# Nanobody mutations at the surface of an SH3b domain

The target is an SH3b domain-containing protein from Hyphomicrobiales.

Target sequence: MTATRLGLLTAALATCLLSTPAFAQNRCAVTDPTGTPLNIRETPNGEIIGRVSNGAGIRVMNTSFDERGRPWALISPRGRNHVVGWVYREFVSCY

Starting nanobody, numbered sequentially along the chain: QVQLQESGGGLVQAGGSLRLSCAASGRTSSVTLYGWYRQAPGKEREFVATIFRSGSTNYADSVKGRFTISRDNAKNTVYLQMNSLKPEDTAVYYCAALSRPPDFILDGYSLPNLYWGQGTQVTVSS

The predicted pose of the binder on its target:
């Protein structure tokens, strides 16, 4: 009586290990087509307070619009949760 | 160059209110934004609210309509008014300040200009 191997090895477990969607918005990067650093602003399209390198990993914490209806993203460094300011949303790609 | 001291934390019943204070000192004229963050045990620190030098404010979705960030420039103090508190608001609350270096461009961010307070515990009982 040694043939009680039921082939129950795997089917239900594999799907439970998929990455949660909660981190999809946390996986973004600066994608400026010009390749130059992207300005960080105090308000949407406001005073420049810093810059972030093209290709830098970021999180998008919020979205808002400037007076011309253009979208801006409030960002933090990827892996950290502190806000640094607003960048133009069209130069941000999230994966 | 910037020192931050939080106060006003404590124990409060669900549905209650609490006001946190963050007194700033040092080179506060270079600060571009202040913020409140919170960290519950076993979780990463999360954004709660920011206020920029311009007066513009931003909130995490989980606190919109319940929390208000404000400041008193005469006292160099930033406040977080927390209303309609819930047990899930239980955390250590940290004040942070970000100073702008005028000519600073780094790969990534201006991390050397980030200042934190020591944190104040908020506990919301059900």
């Amino acid at each position: 009586m040694t043939a009680t191997r039921l082939g129950l090895l795997t089917a239900a477990l594999a799907t439970c290990l998929l990455s949660t969607p909660a981190f999809a918005q946390n996986r973004c990067a600066v994608t400026d087509p010009t390749g130059t650093p992207l300005n960080i602003r105090e308000t949407p399209n406001g005073e420049i307070i810093g810059r972030v390198s093209n290709g830098a990993g970021i999180r998008v914490m919020n979205t808002s619009f400037d007076e011309r209806g253009r979208p801006w993203a409030l960002i933090s460094p990827r892996g950290r949760n502190h806000v640094v300011g607003w960048v133009y949303r069209e130069f941000v790609s999230c994966y | 160059q910037v020192q931050l001291q939080e106060s006003g934390g404590g124990l409060v019943q669900a549905g209650g209110s609490l006001r946190l204070s963050c007194a700033a000192s040092g080179r506060t004229s270079s600060v571009t934004l202040y913020g409140w963050y919170r960290q519950a045990p076993g979780k990463e620190r999360e954004f709660v609210a920011t206020i920029f030098r311009s007066g513009s404010t931003n909130y995490a979705d989980s606190v919109k309509g319940r929390f208000t960030i404000s400041r008193d420039n005469a006292k160099n103090t930033v406040y977080l008014q927390m209303n309609s508190l819930k047990p899930e608001d239980t955390a250590v609350y940290y004040c942070a300040a970000l100073s702008r270096p005028p000519d600073f461009i780094l790969d990534g961010y201006s991390l050397p200009n980030l200042y934190w307070g020591q944190g104040t515990q908020v506990t919301v009982s059900s």

Every structure and binding outcome here comes from computation, not from experiment.

## CDR3 and the target's I49

The first candidate carries R100->M in CDR3. The binder's arginine forms a salt bridge with target E47, hydrogen bonds to the backbone of I48 and rests against I49. The predicted effect is to improve binding over the starting design, so this candidate becomes the parent for further mutations.

Methionine keeps only the I49 contact. Elsewhere, binder N58 gains a hydrogen bond to target W86 and binder F104 pairs backbones with target R51, while binder S54 loses its backbone bond to target E42. A nonpolar side chain may suit this spot well enough to outweigh the salt bridge.

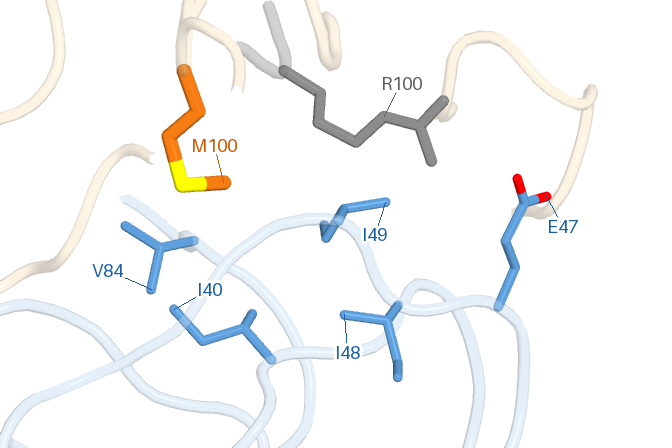
R100->M near target I40, E47, I48, I49 and V84, with the old side chain gray, the new one orange and target residues blue. The close-ups each come from a single predicted structure, whose polar contacts are dashed; the description keeps to bonds found in a majority of the models.

## CDR1, CDR2 and the surface from E42 to V84

T50->M replaces a CDR2 threonine that sits against target V83. Set against the parent, this candidate is a weaker predicted binder. Methionine still reaches V83, but binder M100 comes away from target I49, suggesting that the longer side chain shifts how the nanobody sits.

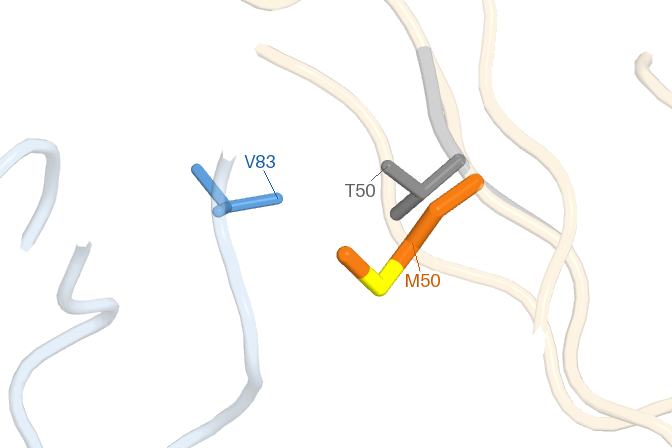
T50->M beside target V83.

The next candidate combines F52->I, S56->R and I105->L. In the parent, F52 lies against target E42 and I49, S56 grazes target E42 and T43, and I105 in CDR3 covers target R51, V52 and S53. With these mutations, engagement is expected to be impaired. The new arginine reaches T43, but position 52 loses I49, position 105 loses S53, and CDR1 gives up contacts with target I49 and V84. Thinner packing may be responsible, though this candidate cannot apportion the blame.

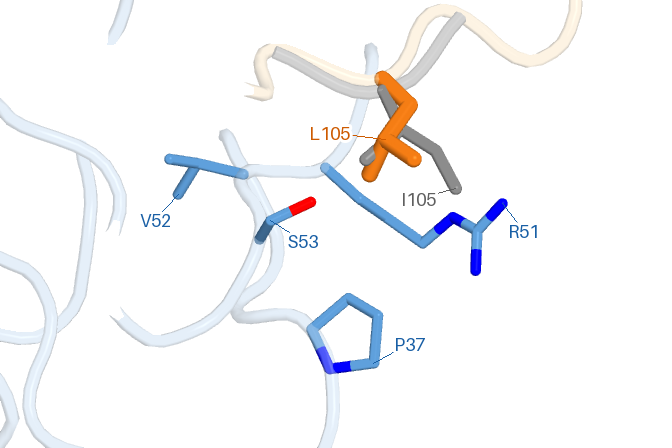
I105->L among target P37, R51, V52 and S53.

F52->K puts a charge in place of the ring that meets target E42 and I49. The candidate is expected to fall far short of the parent. No reliable binding arrangement emerges, so there are no new contacts to read. Lysine could in principle pair with E42, but the ring's broad nonpolar face probably matters more.

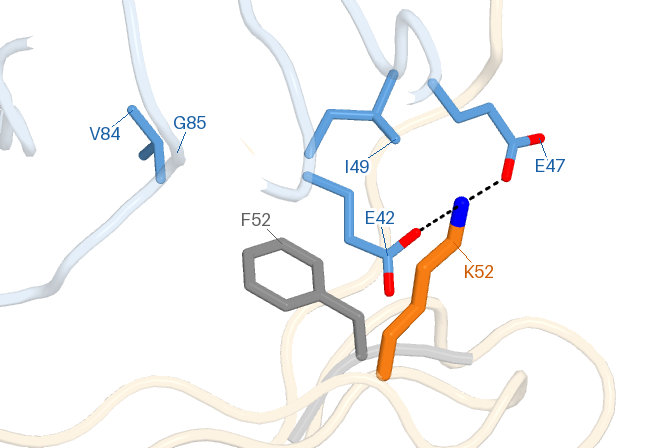
F52->K with target E42, E47, I49, V84 and G85.

In CDR1, L33->F enlarges a leucine that touches target V84. The computed affinity trails that of the parent. Phenylalanine keeps V84, while binder T50 loses target V83, as though the ring props the neighbouring surfaces apart.

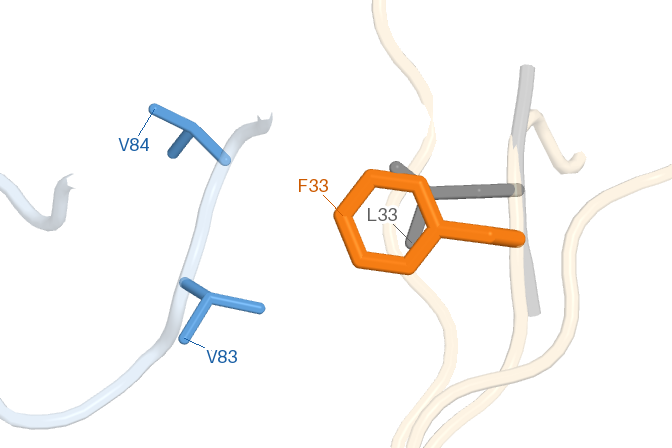
L33->F next to target V83 and V84.

L33->R, L98->Y and M100->I arrive together. Both binder leucines contact target V84, and the methionine contacts target I49. Their modelled effect is to reduce binding sharply. Arginine stays on V84 and hydrogen bonds to its backbone, but tyrosine moves to target H82 and isoleucine only skims I49 and V84. The combination probably breaks up the nonpolar cover over this patch.

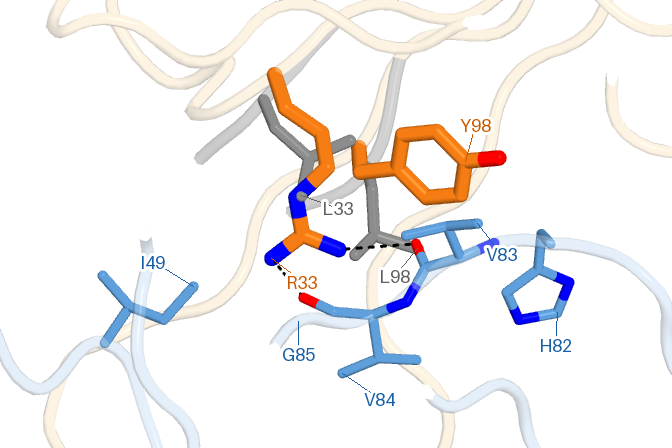
L33->R and L98->Y around target I49, H82, V83, V84 and G85.

F52->I now comes alone, again removing the ring from target E42 and I49. Compared with the parent, it is a weaker binder in the prediction. Isoleucine holds E42 but loses I49, and a new hydrogen bond from binder D61 to target N62 does not compensate. Being hydrophobic seems insufficient here without the ring's reach or shape.

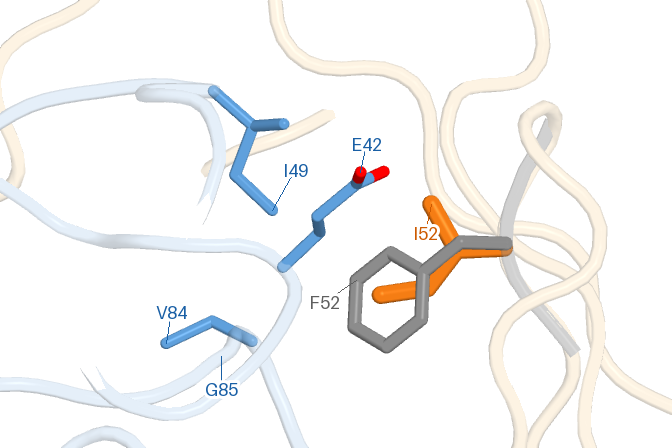
F52->I near target E42, I49, V84 and G85.

## The target's R51 strand and the V84 patch

F104->E changes a CDR3 residue whose backbone hydrogen bonds to that of target R51. Engagement is predicted to be preserved, and the parent stays. Glutamate only brushes R51, forming no salt bridge, and binder L106 loses target P77. New contacts with target N81, V84 and P37, from binder Y37, M100 and I105 respectively, may offset those losses.

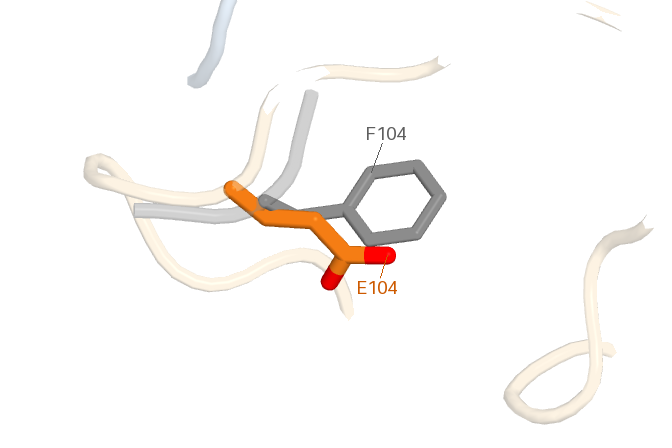
F104->E in the binder, with no target residue near enough to draw.

Another candidate joins L33->F, S54->G and L98->F. The two leucines rest on target V84, and the serine hydrogen bonds to target E42. Given these mutations, binding is expected to fall well below the parent's. Binder F33 touches target V83 and V84, glycine bonds to E42 through its backbone, and binder F98 leaves V84 for target H82. Tyrosine at 98 makes the same move, so a ring may fit poorly there, although neither is tested alone.

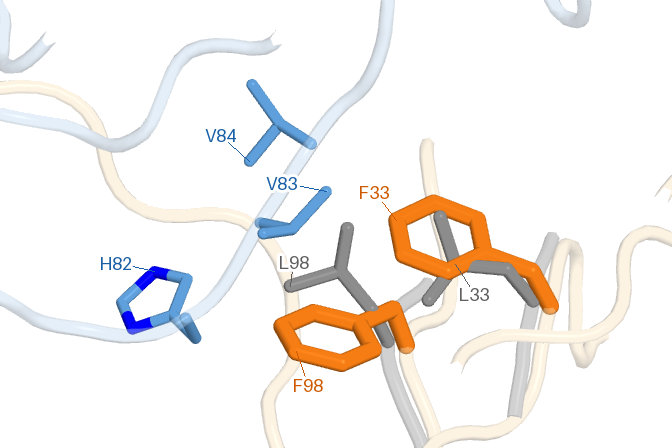
L98->F and L33->F beside target H82, V83 and V84.

F104->Y adds a hydroxyl to the residue that pairs backbones with target R51. Predicted affinity matches that of the parent, which is retained. The backbone bond survives and binder M100 picks up target V84. Since glutamate is also tolerated, the side chain at 104 probably contributes little.

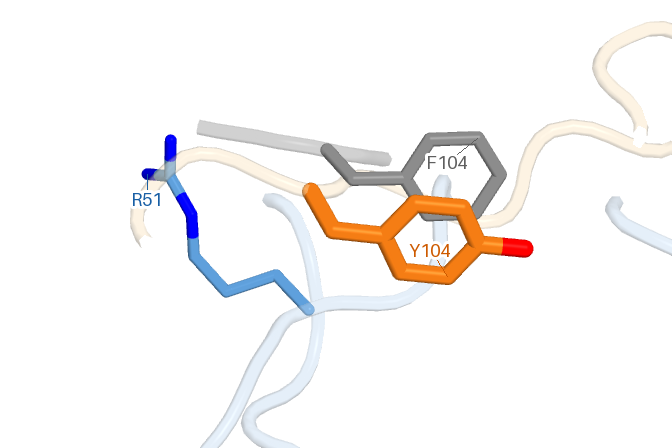
F104->Y alongside target R51.

M100->F puts a ring where methionine meets target I49. It does essentially nothing to computed binding and is not kept. Phenylalanine reaches both I49 and V84 on the target, and binder L98 gains target H82, but binder L33 loses V84. This looks like an even trade of packing.

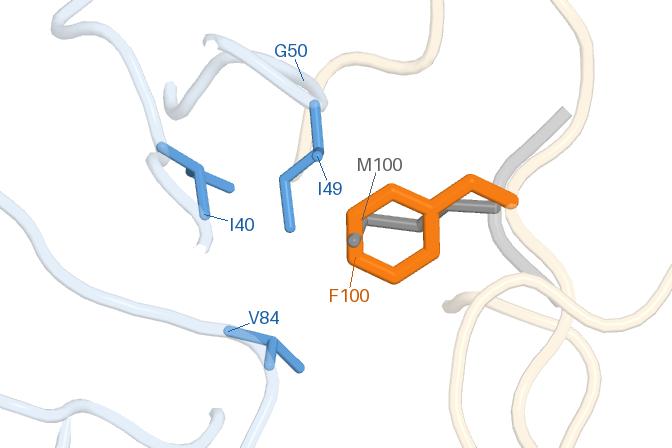
M100->F among target I40, I49, G50 and V84.

P101->S replaces a CDR3 proline that has no lasting contact with the target. This candidate is a stronger predicted binder than the parent and takes its place, carrying R100->M along. Serine itself only grazes target I49 and G50, but neighbouring binder M100 now also reaches target I40 and V84. Removing proline's backbone constraint plausibly lets the loop seat the methionine more fully.

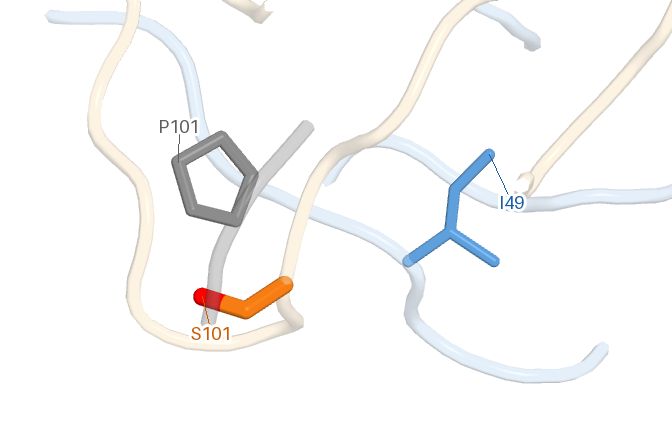
P101->S near target I49.

Next come S54->G, I105->V and D107->S. The parent's S54 hydrogen bonds to target E42 through both backbone and side chain, its I105 leans on target S53, and its D107 lightly touches that same serine. If the binder takes on all three, engagement is predicted to be enhanced, and this becomes the parent.

Glycine keeps the backbone bond to E42, valine contacts target P37, V52 and S53, and the new serine skims target S53 and A56. Binder S56 gains a hydrogen bond to the E42 backbone, and the backbone of binder L106 gains one to S53. Smaller side chains may let both loops settle closer, but no single mutation can be credited.

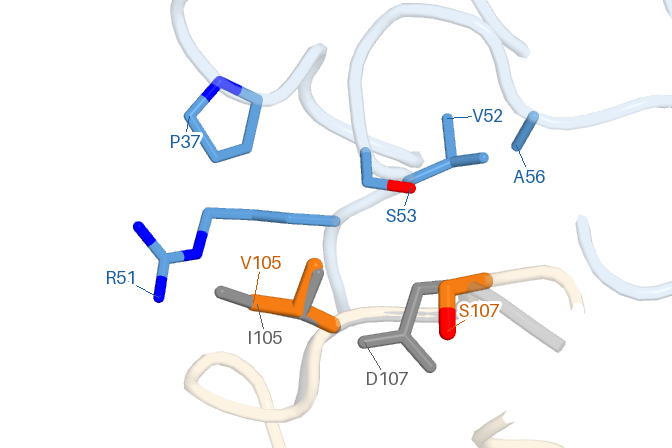
I105->V and D107->S with target P37, R51, V52, S53 and A56.

L33->M, M100->F and F104->T are then combined. The leucine touches target V84, the methionine spans target I40, I49, G50 and V84, and the phenylalanine pairs backbones with target R51. The candidate is expected to fall short of the parent. Binder M33 contacts target V83 and V84, threonine keeps the backbone bond, and binder F100 misses V84. CDR3 also gains contacts with target R51, I40 and R80, so the contacts do not readily explain the decline.

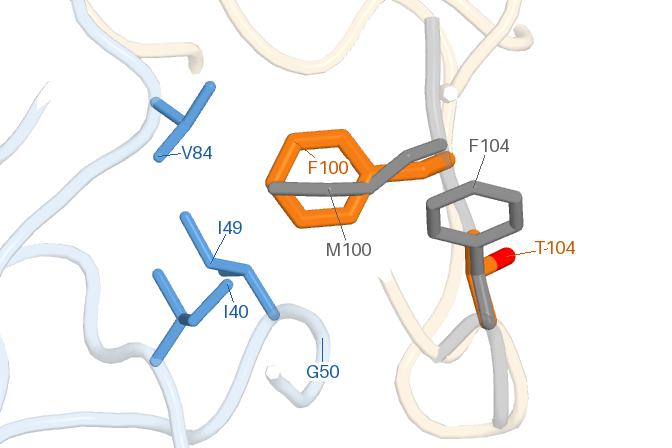
M100->F and F104->T with target I40, I49, G50 and V84.

## The margins of CDR2 and CDR3

D103->S removes a charge from a CDR3 residue in only glancing contact with target R51. The modelled affinity is level with the parent's, and the mutation is left behind. Serine is just as peripheral, and binder F47 loses target L74 at no evident cost. The aspartate apparently gains little from the nearby arginine.

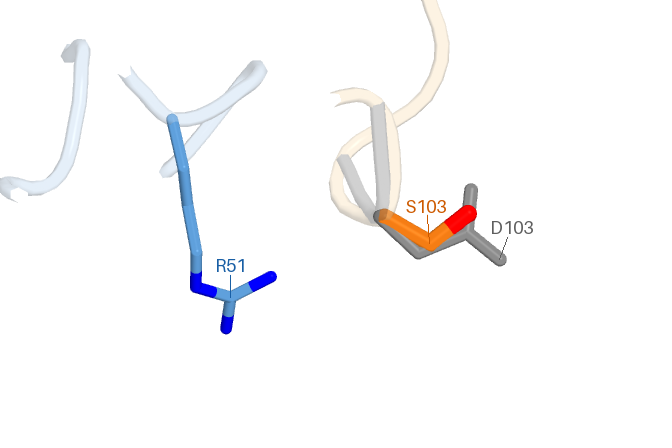
D103->S beside target R51.

G55->Q, M100->E and L106->Y come as a set. Binder G55 grazes target E42, and binder M100 sits among target I40, I49, G50 and V84. Binder L106 lies on target V52 while its backbone bonds to target R51 and S53. The predicted effect is a large loss of binding.

Glutamine finds no stable contact, and glutamate retains only a faint touch on V84. Tyrosine keeps the leucine's contacts and adds target P77, which binder L111 loses. A charge in the nonpolar site at 100 is the likeliest cause, though it is not isolated.

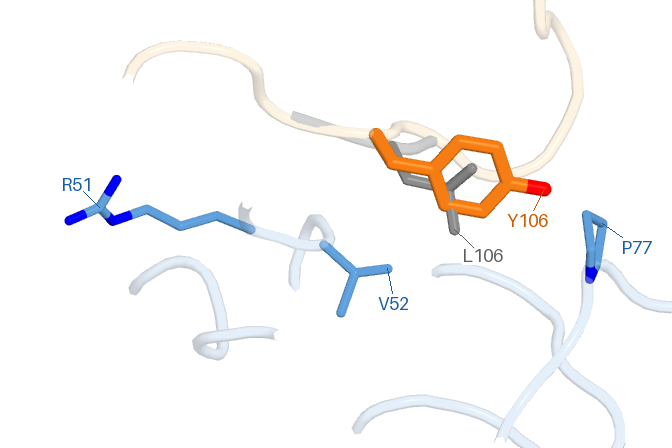
L106->Y near target R51, V52 and P77.

G55->H alone adds a side chain to the glycine at the edge of target E42. This candidate is computed to be an equivalent binder, so the parent stands. Histidine also just brushes E42, suggesting that there is room here but little to grip.

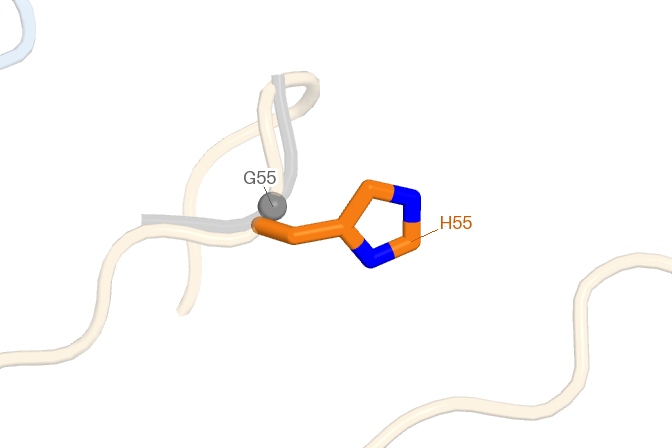
G55->H in the binder, with no target residue close enough to show.

S101->V changes the serine that skims target I49 and G50. Engagement is expected to be preserved, and serine stays. Valine makes the same light contacts, while binder M100 loses target I40 and G50 and binder L111 loses target P77. The earlier gain at 101 may therefore owe more to removing proline than to serine's hydroxyl or the I40 contact.

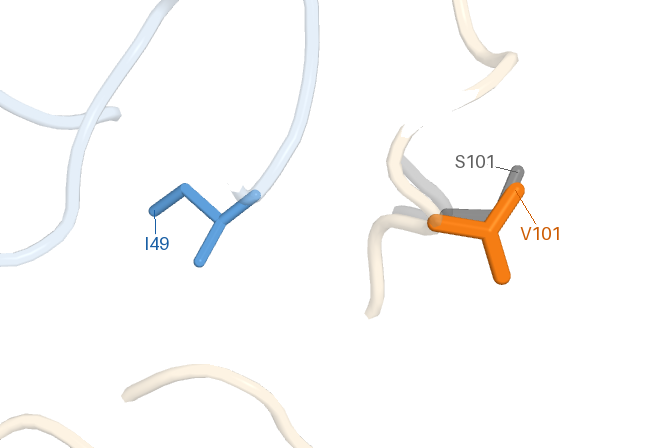
S101->V next to target I49.

## The whole interface

The best design carries S54->G, R100->M, P101->S, I105->V and D107->S. It is predicted to bind far better than the starting nanobody, with a confidently modelled interface.

Final sequence: QVQLQESGGGLVQAGGSLRLSCAASGRTSSVTLYGWYRQAPGKEREFVATIFRGGSTNYADSVKGRFTISRDNAKNTVYLQMNSLKPEDTAVYYCAALSMSPDFVLSGYSLPNLYWGQGTQVTVSS

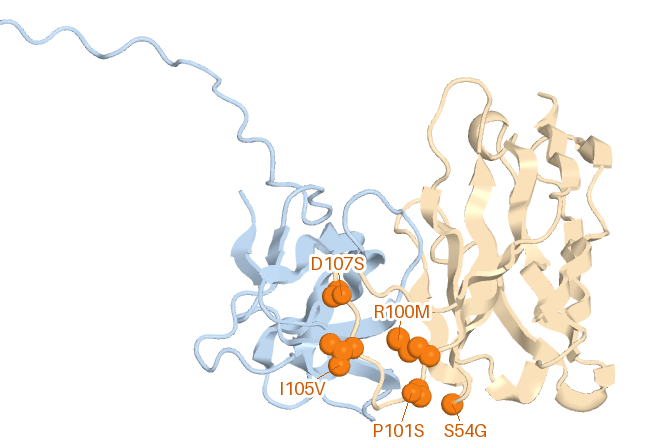
The final complex, with the target pale blue, the binder pale orange and side chains that differ from the start as orange spheres.

The predictions favor nonpolar cover over target I40, I49, V83 and V84. On the binder, that means methionine at 100, leucines at 33 and 98, a compact threonine at 50 and phenylalanine at 52. Phenylalanine at 100 is tolerated as a single change. Framework residues Y37, R45 and F47, never varied, add contacts around target N81 to V83.

They also favor backbone hydrogen bonds from binder 104 and 106 to target R51 and S53, a residue other than proline at 101, and the smaller G54, V105 and S107 taken together. Binder positions 55, 103 and 104 accept the single substitutions tried with little predicted effect.

The predictions argue against lysine or isoleucine at 52, methionine at 50 and phenylalanine at 33. Charges at 33 or 100 and rings at 98 also look best avoided, although much of that evidence comes from combined mutations.